Substitutions in a minibinder against a DUF5082 protein

The target is a DUF5082 domain-containing protein from Lacticaseibacillus.

Target sequence: MADMDILQALLGSTQSSTSDAKAKIRKLKEAKSKLEPQIEEYETLAHSLTSLKTSTSHSTFKGTRREKFDSNLQEMTSALKSEIAKHHDAIQSINTKIGQLEMQADSMDSQIGQLIEQIAKLATD

Starting binder sequence: DDDKLTEEELRKIARIMRGLIRLLRRPEEEEEFADSYLDNDGDPKFFTSSYVLRLVKRFKSDVFANQ

Structure prediction before any mutation:
């Protein structure tokens, strides 16, 4: 009676924790699936932006206005490259967290199986 | 006189600027998405885009306001 109550409480708590971990995994995978296309699009635009130094005419667009254009372009491209690197770091962190939660969920799933087995044994004795 | 970007160059720049502003505003317009998926426990990997967005808007203004 007391042993059965303890096992059933532990099973319920473990099932709740497992459900929470799996919900976090789904949210992180969803966030990753939305971030990855954005990173790819950022990289495409960053390459196009960087190409403006050479793809705009230096013979018909030159002088002080050209110098300001190039200076502002360099500042903007440097900042954008830094932000793209941060996005890649975010994906890596998401992957790491997913892996940690998957290991925790697997461990708790195994524990649930063992608790169910223990409860079944008590019920038959 | 010869300090002008061609119309084709301006169209290319406008396309790039429009794309960047759309992407950079996405986090601002979907702040609830960012909060929901940033993982309050150490997964807020979306960078702040306000600085880059200011630079993009300044660049766009400088290129097009004087044309």
């Amino acid at each position: 009676m007391a042993d059965m109550d303890i096992l059933q409480a532990l099973l319920g708590s473990t099932q709740s924790s497992t459900s929470d971990a799996k919900a976090k995994i789904r949210k992180l995978k969803e966030a990753k699936s939305k971030l990855e296309p954005q990173i790819e699009e950022y990289e495409t635009l960053a390459h196009s932006l960087t190409s403006l130094k050479t793809s705009t005419s230096h013979s018909t667009f030159k002088g002080t206005r050209r110098e300001k254009f190039d200076s502002n372009l360099q500042e903007m491209t440097s900042a954008l490259k830094s932000e793209i690197a941060k996005h890649h770091d975010a994906i890596q962190s998401i992957n790491t967290k997913i892996g940690q939660l998957e290991m925790q969920a697997d461990s708790m799933d195994s524990q649930i199986g063992q608790l169910i087995e223990q409860i079944a044994k008590l019920a038959t004795d | 006189d010869d300090d002008k970007l061609t119309e084709e160059e301006l169209r290319k720049i406008a396309r790039i600027m429009r794309g960047l502003i759309r992407l950079l505003r996405r986090p601002e317009e979907e702040e609830e998405f960012a909060d929901s998926y940033l993982d309050n426990d150490g997964d807020p990997k979306f960078f702040t885009s306000s600085y880059v967005l200011r630079l993009v808007k300044r660049f766009k203004s400088d290129v097009f306001a004087n044309q």

All structures and effects on binding described here are computer predictions, not measurements.

Trial 1 makes p.Lys12Glu and p.Pro27Ser in the first helix of the starting binder. Lys12 hydrogen-bonds to target Ser51 and Ser55 and rests against Leu52, while Pro27 has no lasting contact with the target. The pair comes out ahead in the prediction and becomes the template, the best design so far, on which further trials are built and judged. Glu12 only grazes target Leu52, but Ser27 hydrogen-bonds to target Gln38 and Tyr42. Replacing proline may both relax the helix and supply a useful hydroxyl, though neither substitution can be credited alone.

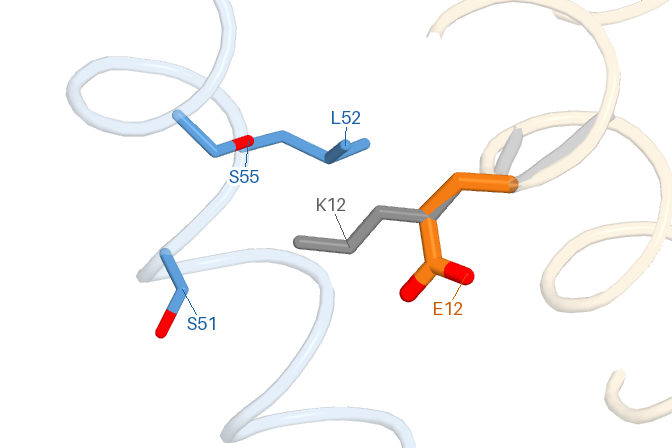
The p.Lys12Glu substitution beside target Ser51, Leu52 and Ser55, with the old side chain gray, the new one orange and target residues blue. Here and below, any dashes link polar atoms that lie close in one sampled model; the text goes by what most predictions agree on, which may be fewer bonds.

Trial 2 combines p.Phe59Ile and p.Val63Phe in the binder's second helix. Phe59 lies against target Phe69, Asn72, Leu73 and Met76, and Val63 also meets Phe69. Predicted binding is much weaker, so the template stands. Ile59 keeps only target Asn72 and Met76, while Phe63 reaches target Phe61, Arg65 and Phe69. A ring one turn along the helix apparently cannot replace the one removed from this hydrophobic patch.

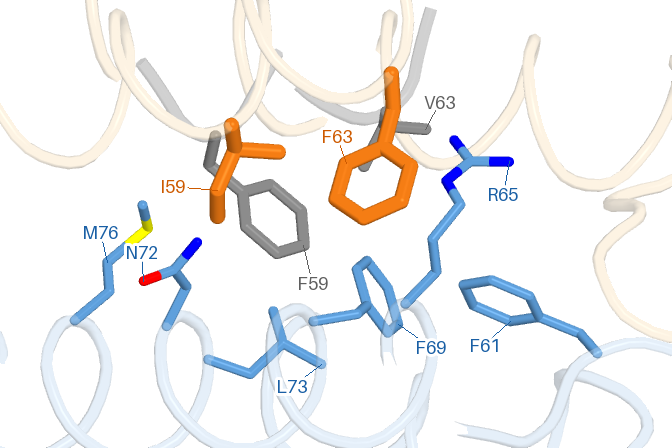
The p.Phe59Ile and p.Val63Phe substitutions with target Phe61, Arg65, Phe69, Asn72, Leu73 and Met76.

Trial 3 places p.Thr48Leu in the loop between the binder's helices, where Thr48 brushes target Tyr42, Glu83 and His87. The prediction is essentially unchanged, and the substitution is not kept. Leu48 hydrogen-bonds to target Glu83 through its backbone, but its greasier side chain seems to find nothing useful to cover.

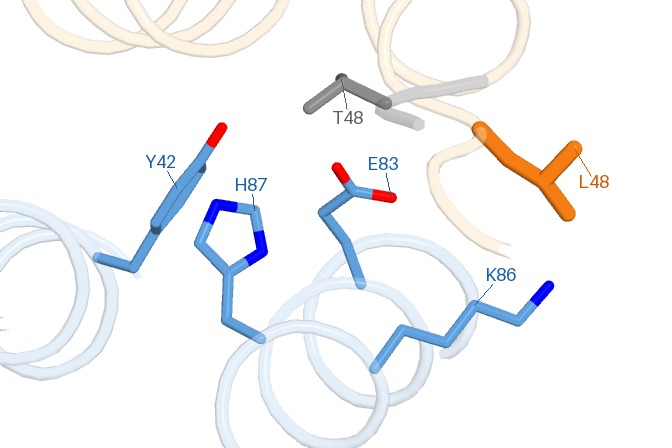
The p.Thr48Leu substitution near target Tyr42, Glu83, Lys86 and His87.

Trial 4 changes a leucine in each helix with p.Leu23Ile and p.Leu55Val. Leu23 contacts target Gln38, Glu41 and Tyr42, and Leu55 contacts target Glu75 and Met76. The pair is expected to hurt and is dropped. Ile23 trades target Gln38 for Leu45, while Val55 retains both partners. Both new side chains branch next to the backbone, which may suit these helices less well than leucine does.

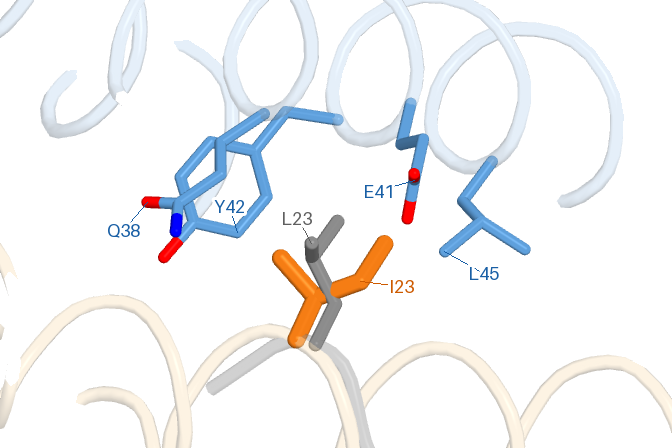
The p.Leu23Ile substitution with target Gln38, Glu41, Tyr42 and Leu45.

Trial 5 pairs p.Phe59Pro with p.Gln67Leu. Phe59 occupies the patch around target Phe69 and Leu73, and Gln67, at the binder's C-terminus, skims target Arg65. By the model, this variant is far less likely to bind, and it is discarded. It cannot be placed reliably on the target, so its contacts are unknown. Proline is the likelier cause, since it removes the aromatic ring and tends to break helices.

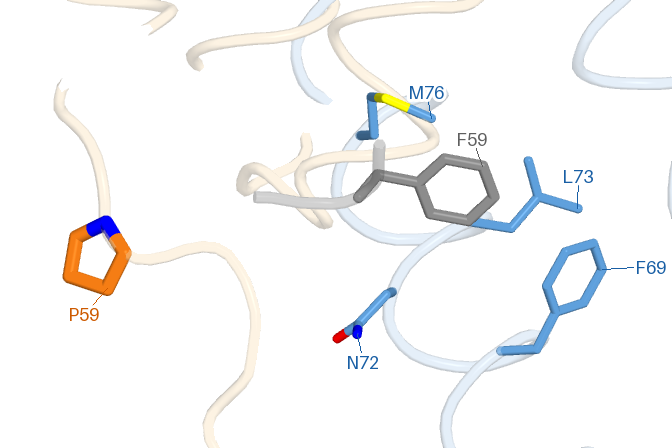
The p.Phe59Pro substitution overlaid on the template's pose, with target Phe69, Asn72, Leu73 and Met76.

Trial 6 makes p.Glu31Arg in the first helix, where Glu31 hydrogen-bonds to target His87. Predicted binding is stronger, and this variant becomes the template. Arg31 keeps that bond, forms a salt bridge with target Glu83 and lies against target Leu35 and Ala90. Arginine probably fits because its positive tip complements the nearby acid while its long stem covers nonpolar surface. Binder Leu24 also gains contact with target Glu83.

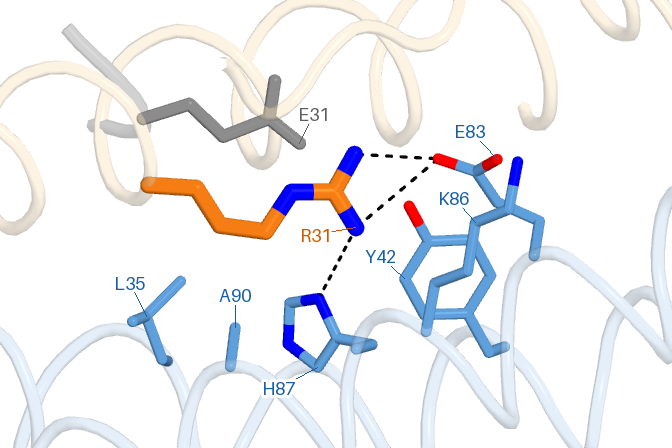
The p.Glu31Arg substitution among target Leu35, Glu83, His87 and Ala90.

Trial 7 introduces p.Leu20Ala and p.Phe33Glu, both in the first helix. Leu20 nestles among target Leu45, Leu49 and Leu80, and Phe33 leans on target Lys27 and Ala31. The variant comes out behind in the prediction and is set aside. Ala20 reaches only target Leu45, and Glu33 has just a glancing contact with target Lys34. Lost hydrophobic contact at either site could be responsible.

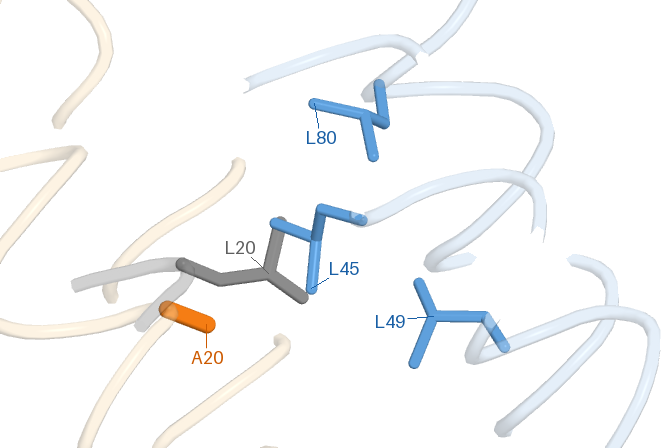
The p.Leu20Ala substitution with target Leu45, Leu49 and Leu80.

Trial 8 tests p.Leu24Phe with p.Leu55Ile. Leu24, in the first helix, touches target Tyr42 and Glu83, while Leu55 sits against target Glu75 and Met76. The pair is expected to hurt considerably, and the template stays. Both new residues keep those partners, but binder Leu20, Arg31 and Tyr51 lose target Leu49, Ala90 and Ala79, respectively. The larger ring or the altered branching may nudge neighboring surfaces apart.

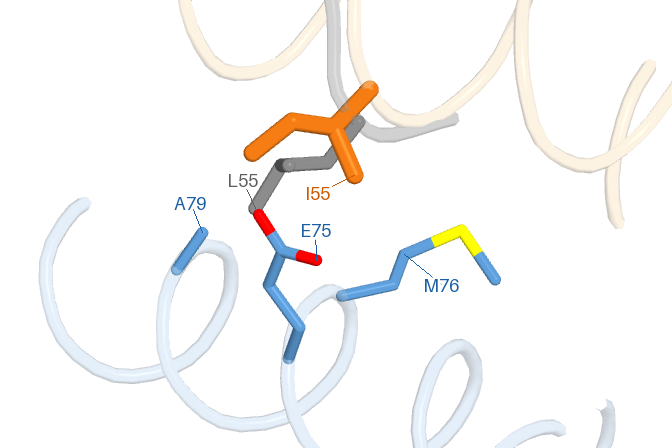
The p.Leu55Ile substitution beside target Glu75, Met76 and Ala79.

Trial 9 makes p.Leu20Ala alone, shortening the side chain that meets target Leu45, Leu49 and Leu80. Predicted binding is weaker, so leucine is retained. Ala20 again touches only target Leu45. This substitution is thus unfavorable even without p.Phe33Glu, probably because a methyl group leaves the leucine cluster underfilled.

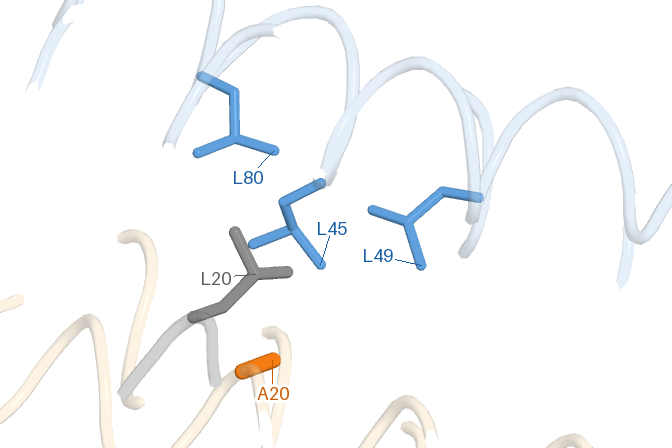
The p.Leu20Ala substitution facing target Leu45, Leu49 and Leu80.

Trial 10 combines p.Leu23Met and p.Phe33Leu. In this template Leu23 contacts target Gln38, Glu41, Tyr42 and Leu45, and Phe33 covers target Lys27 and Ala31. The model rates the variant less likely to bind, and it is not kept. Met23 preserves all of leucine's partners, whereas Leu33 has no persistent contact. That points to the missing ring, although a cost from the more flexible methionine cannot be excluded.

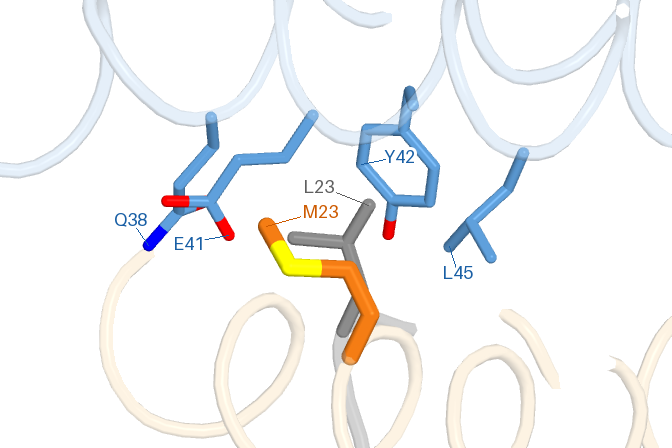
The p.Leu23Met substitution with target Gln38, Glu41, Tyr42 and Leu45.

Trial 11 makes p.Asp39Glu in the connecting loop, where Asp39 just reaches target Lys97. The variant comes out about level in the prediction, leaving the template in place. The longer Glu39 forms salt bridges with target Lys24 and Lys97, while the bridge from binder Asp62 to target Lys68 disappears. These changes may cancel, or the new charge pairs may be worth little in water.

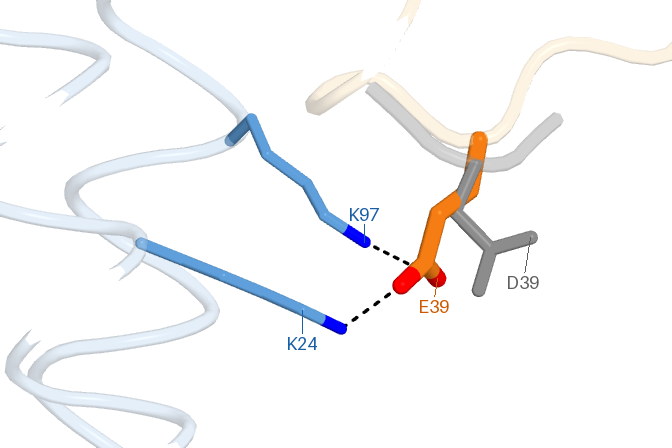
The p.Asp39Glu substitution near target Lys24 and Lys97.

Trial 12 removes a charge early in the first helix with p.Glu9Gln. Glu9 rests on target Thr56 and hydrogen-bonds to the backbone of Ser57. Predicted binding is about the same, and glutamate stays. Gln9 still meets target Thr56 but bonds to the backbone of Ser55 instead, suggesting that a neutral polar group serves as well as an acid here.

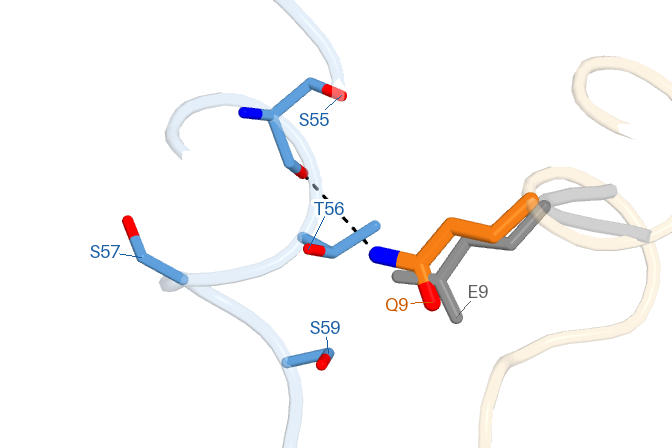
The p.Glu9Gln substitution with target Ser55, Thr56, Ser57 and Ser59.

Trial 13 pairs p.Asp2Gly with p.Phe59Tyr. Asp2, in the binder's N-terminal tail, lightly brushes target Ser59, Thr60 and Lys62, while Phe59 contacts target Phe69, Asn72, Leu73 and Met76. The pair is expected to hurt and is not carried forward. Gly2 makes backbone hydrogen bonds with target Phe61 and Lys62, but Tyr59 loses target Leu73. The added hydroxyl may fit poorly in this nonpolar patch, though glycine could also loosen the tail.

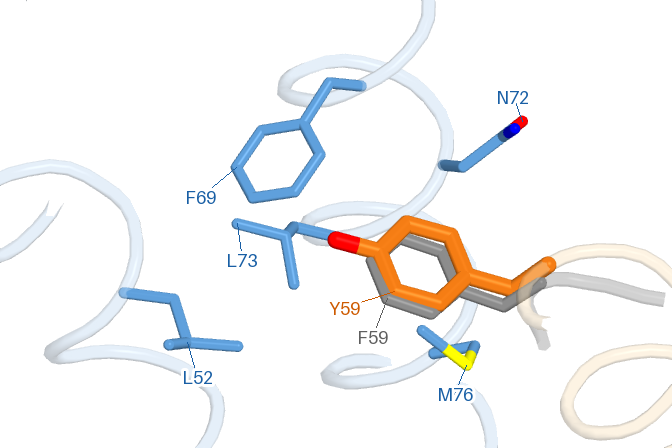
The p.Phe59Tyr substitution among target Leu52, Phe69, Asn72, Leu73 and Met76.

Trial 14 introduces p.Phe47Tyr in the connecting loop, where Phe47 touches target Ala90. The prediction hardly moves, and the template is retained. Tyr47 only skims target Lys86 and Ala90, so close contact from this ring seems to matter little.

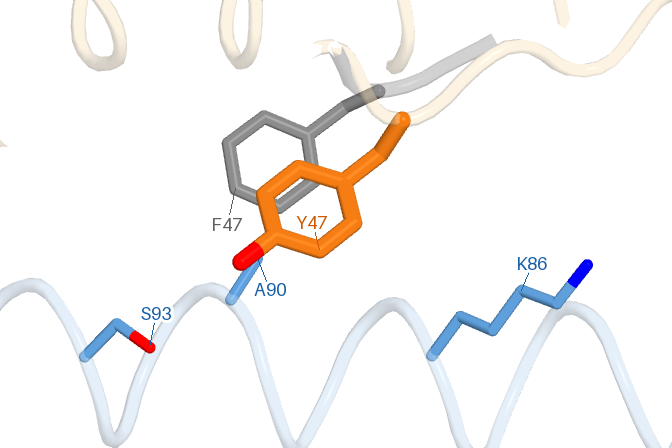
The p.Phe47Tyr substitution near target Lys86, Ala90 and Ser93.

Trial 15 makes p.Asp3Glu in the tail. Asp3 hydrogen-bonds through its backbone to target Thr60 and Arg65, and also lies against that arginine. By the model, the variant is about as likely to bind as the template, and it is not adopted. Glu3 keeps only the bond to the backbone of target Thr60, which suggests that the contacts with the arginine are dispensable.

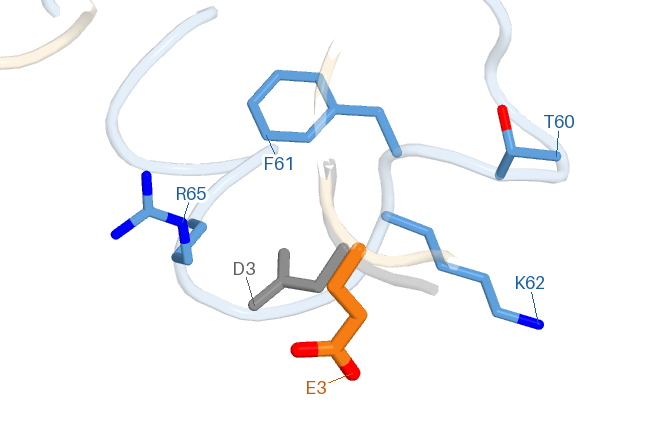
The p.Asp3Glu substitution with target Thr60, Phe61, Lys62 and Arg65.

Trial 16 tests p.Glu30Met in the first helix, where Glu30 runs alongside target Lys34 and Leu35. It comes out behind in the prediction and is dropped. Met30 keeps both partners and adds target Ala31, but binder Arg31 loses target Leu35 and its salt bridge to Glu83. Disturbing that neighbor, and removing an acid beside a lysine, plausibly outweighs the added contact.

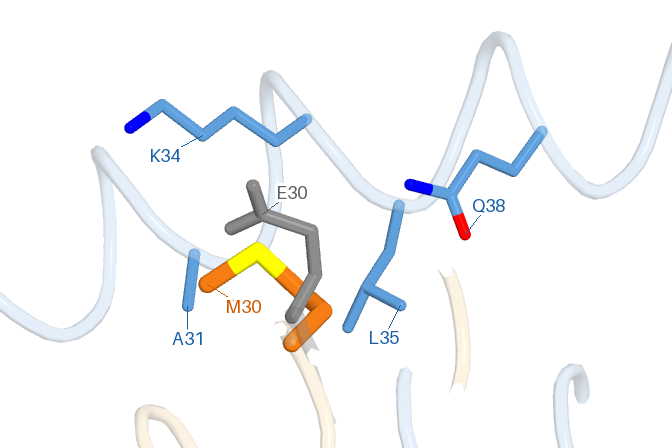
The p.Glu30Met substitution beside target Ala31, Lys34, Leu35 and Gln38.

Trial 17 combines p.Glu30Trp and p.Arg58Tyr. Glu30 contacts target Lys34 and Leu35, while Arg58, in the second helix, hydrogen-bonds to target Asn72 and forms a salt bridge with Glu75. Predicted binding is far weaker, and the template stands. No dependable arrangement of the complex emerges, so contacts cannot explain the result. Bulky rings may be poor replacements for charges that complement the target.

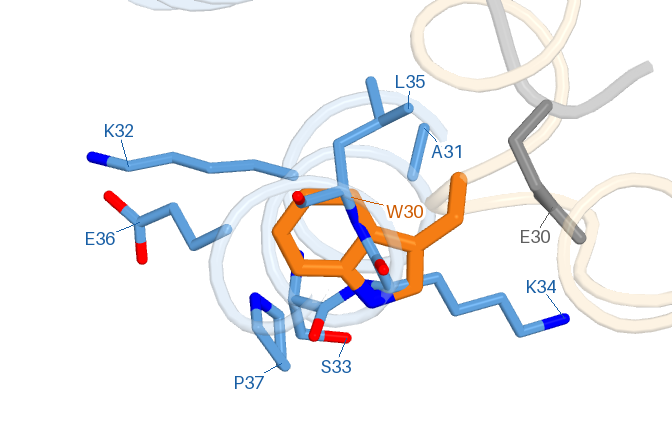
The p.Glu30Trp substitution overlaid on the template's pose, with target residues Ala31 through Pro37.

Trial 18 makes p.Arg26Lys and p.Arg58His. Arg26, in the first helix, forms a salt bridge with target Glu41, and Arg58 engages target Asn72 and Glu75. The pair comes out far behind in the prediction and is discarded. Lys26 merely grazes target Gln38, and His58 holds no stable contact. Both salt bridges are gone, suggesting that arginine's reach and broad charged tip matter at one or both sites.

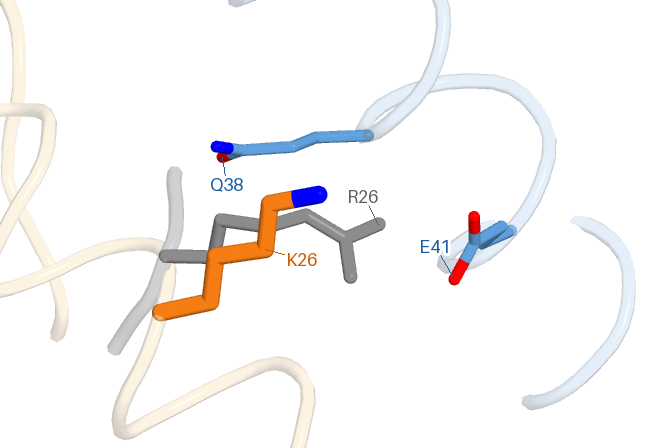
The p.Arg26Lys substitution near target Gln38 and Glu41.

Trial 19 pairs p.Asp3Val with p.Ala34Tyr. The backbone of Asp3 bonds to target Thr60 and Arg65, and Ala34, in the first helix, touches target Ile94. The variant is less likely to bind, by the model, and is not kept. Val3 rests against target Phe61 and Arg65 without those hydrogen bonds, while Tyr34 turns to target Ala31 and Leu35. Binder Leu20, Leu23 and Leu24 all lose some contact, perhaps because the large ring shifts their helix.

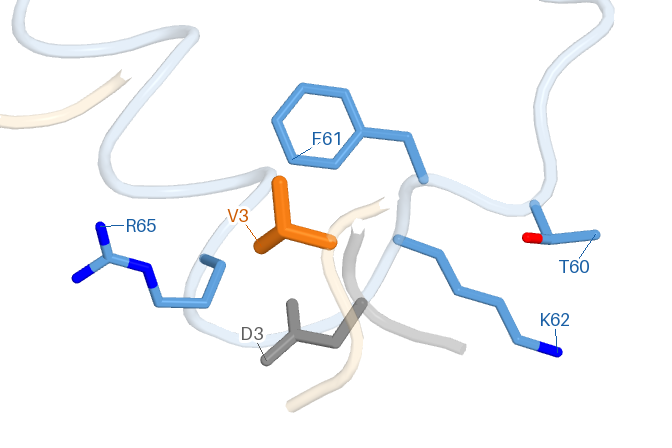
The p.Asp3Val substitution with target Thr60, Phe61, Lys62 and Arg65.

The best design overall is the template from trial 6, carrying p.Lys12Glu, p.Pro27Ser and p.Glu31Arg. It comes out far ahead of the starting binder in the prediction, and its interface is modeled with confidence.

Final binder sequence: DDDKLTEEELREIARIMRGLIRLLRRSEEEREFADSYLDNDGDPKFFTSSYVLRLVKRFKSDVFANQ

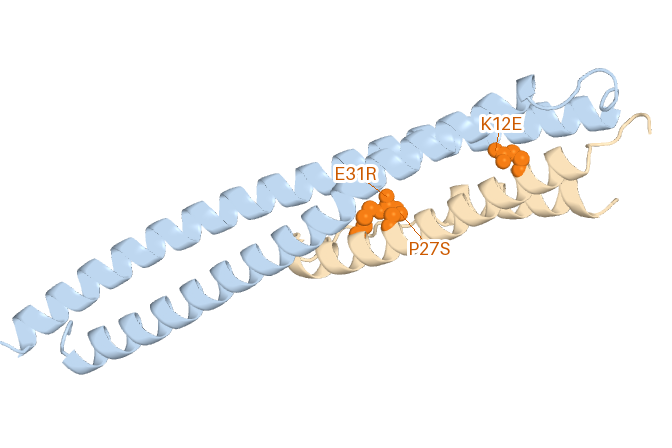
The whole final complex, with the target pale blue, the binder pale orange and side chains that differ from the start as orange spheres.

Against this target, the predictions favor two helices with closely fitted hydrophobic side chains. The clearest case is binder Leu20, which fills the space among target Leu45, Leu49 and Leu80. Paired trials also support phenylalanine at binder position 59, against target Phe69 and Leu73, along with phenylalanine at 33 and leucines at 23, 24 and 55. Around these, the model prefers binder arginines facing target acids: Arg31 at Glu83 and, on evidence from pairs, Arg26 at Glu41 and Arg58 at Glu75. It also favors binder Glu30 beside target Lys34, and binder Ser27, tested only together with Glu12, beside target Tyr42.

The predictions argue against proline in the contacting helices, shrinking core side chains, swapping helical leucines for residues branched near the backbone, and adding large rings where smaller residues already fit. The single substitutions tried at binder positions 3, 9, 39, 47 and 48 make little predicted difference, even where they add salt bridges.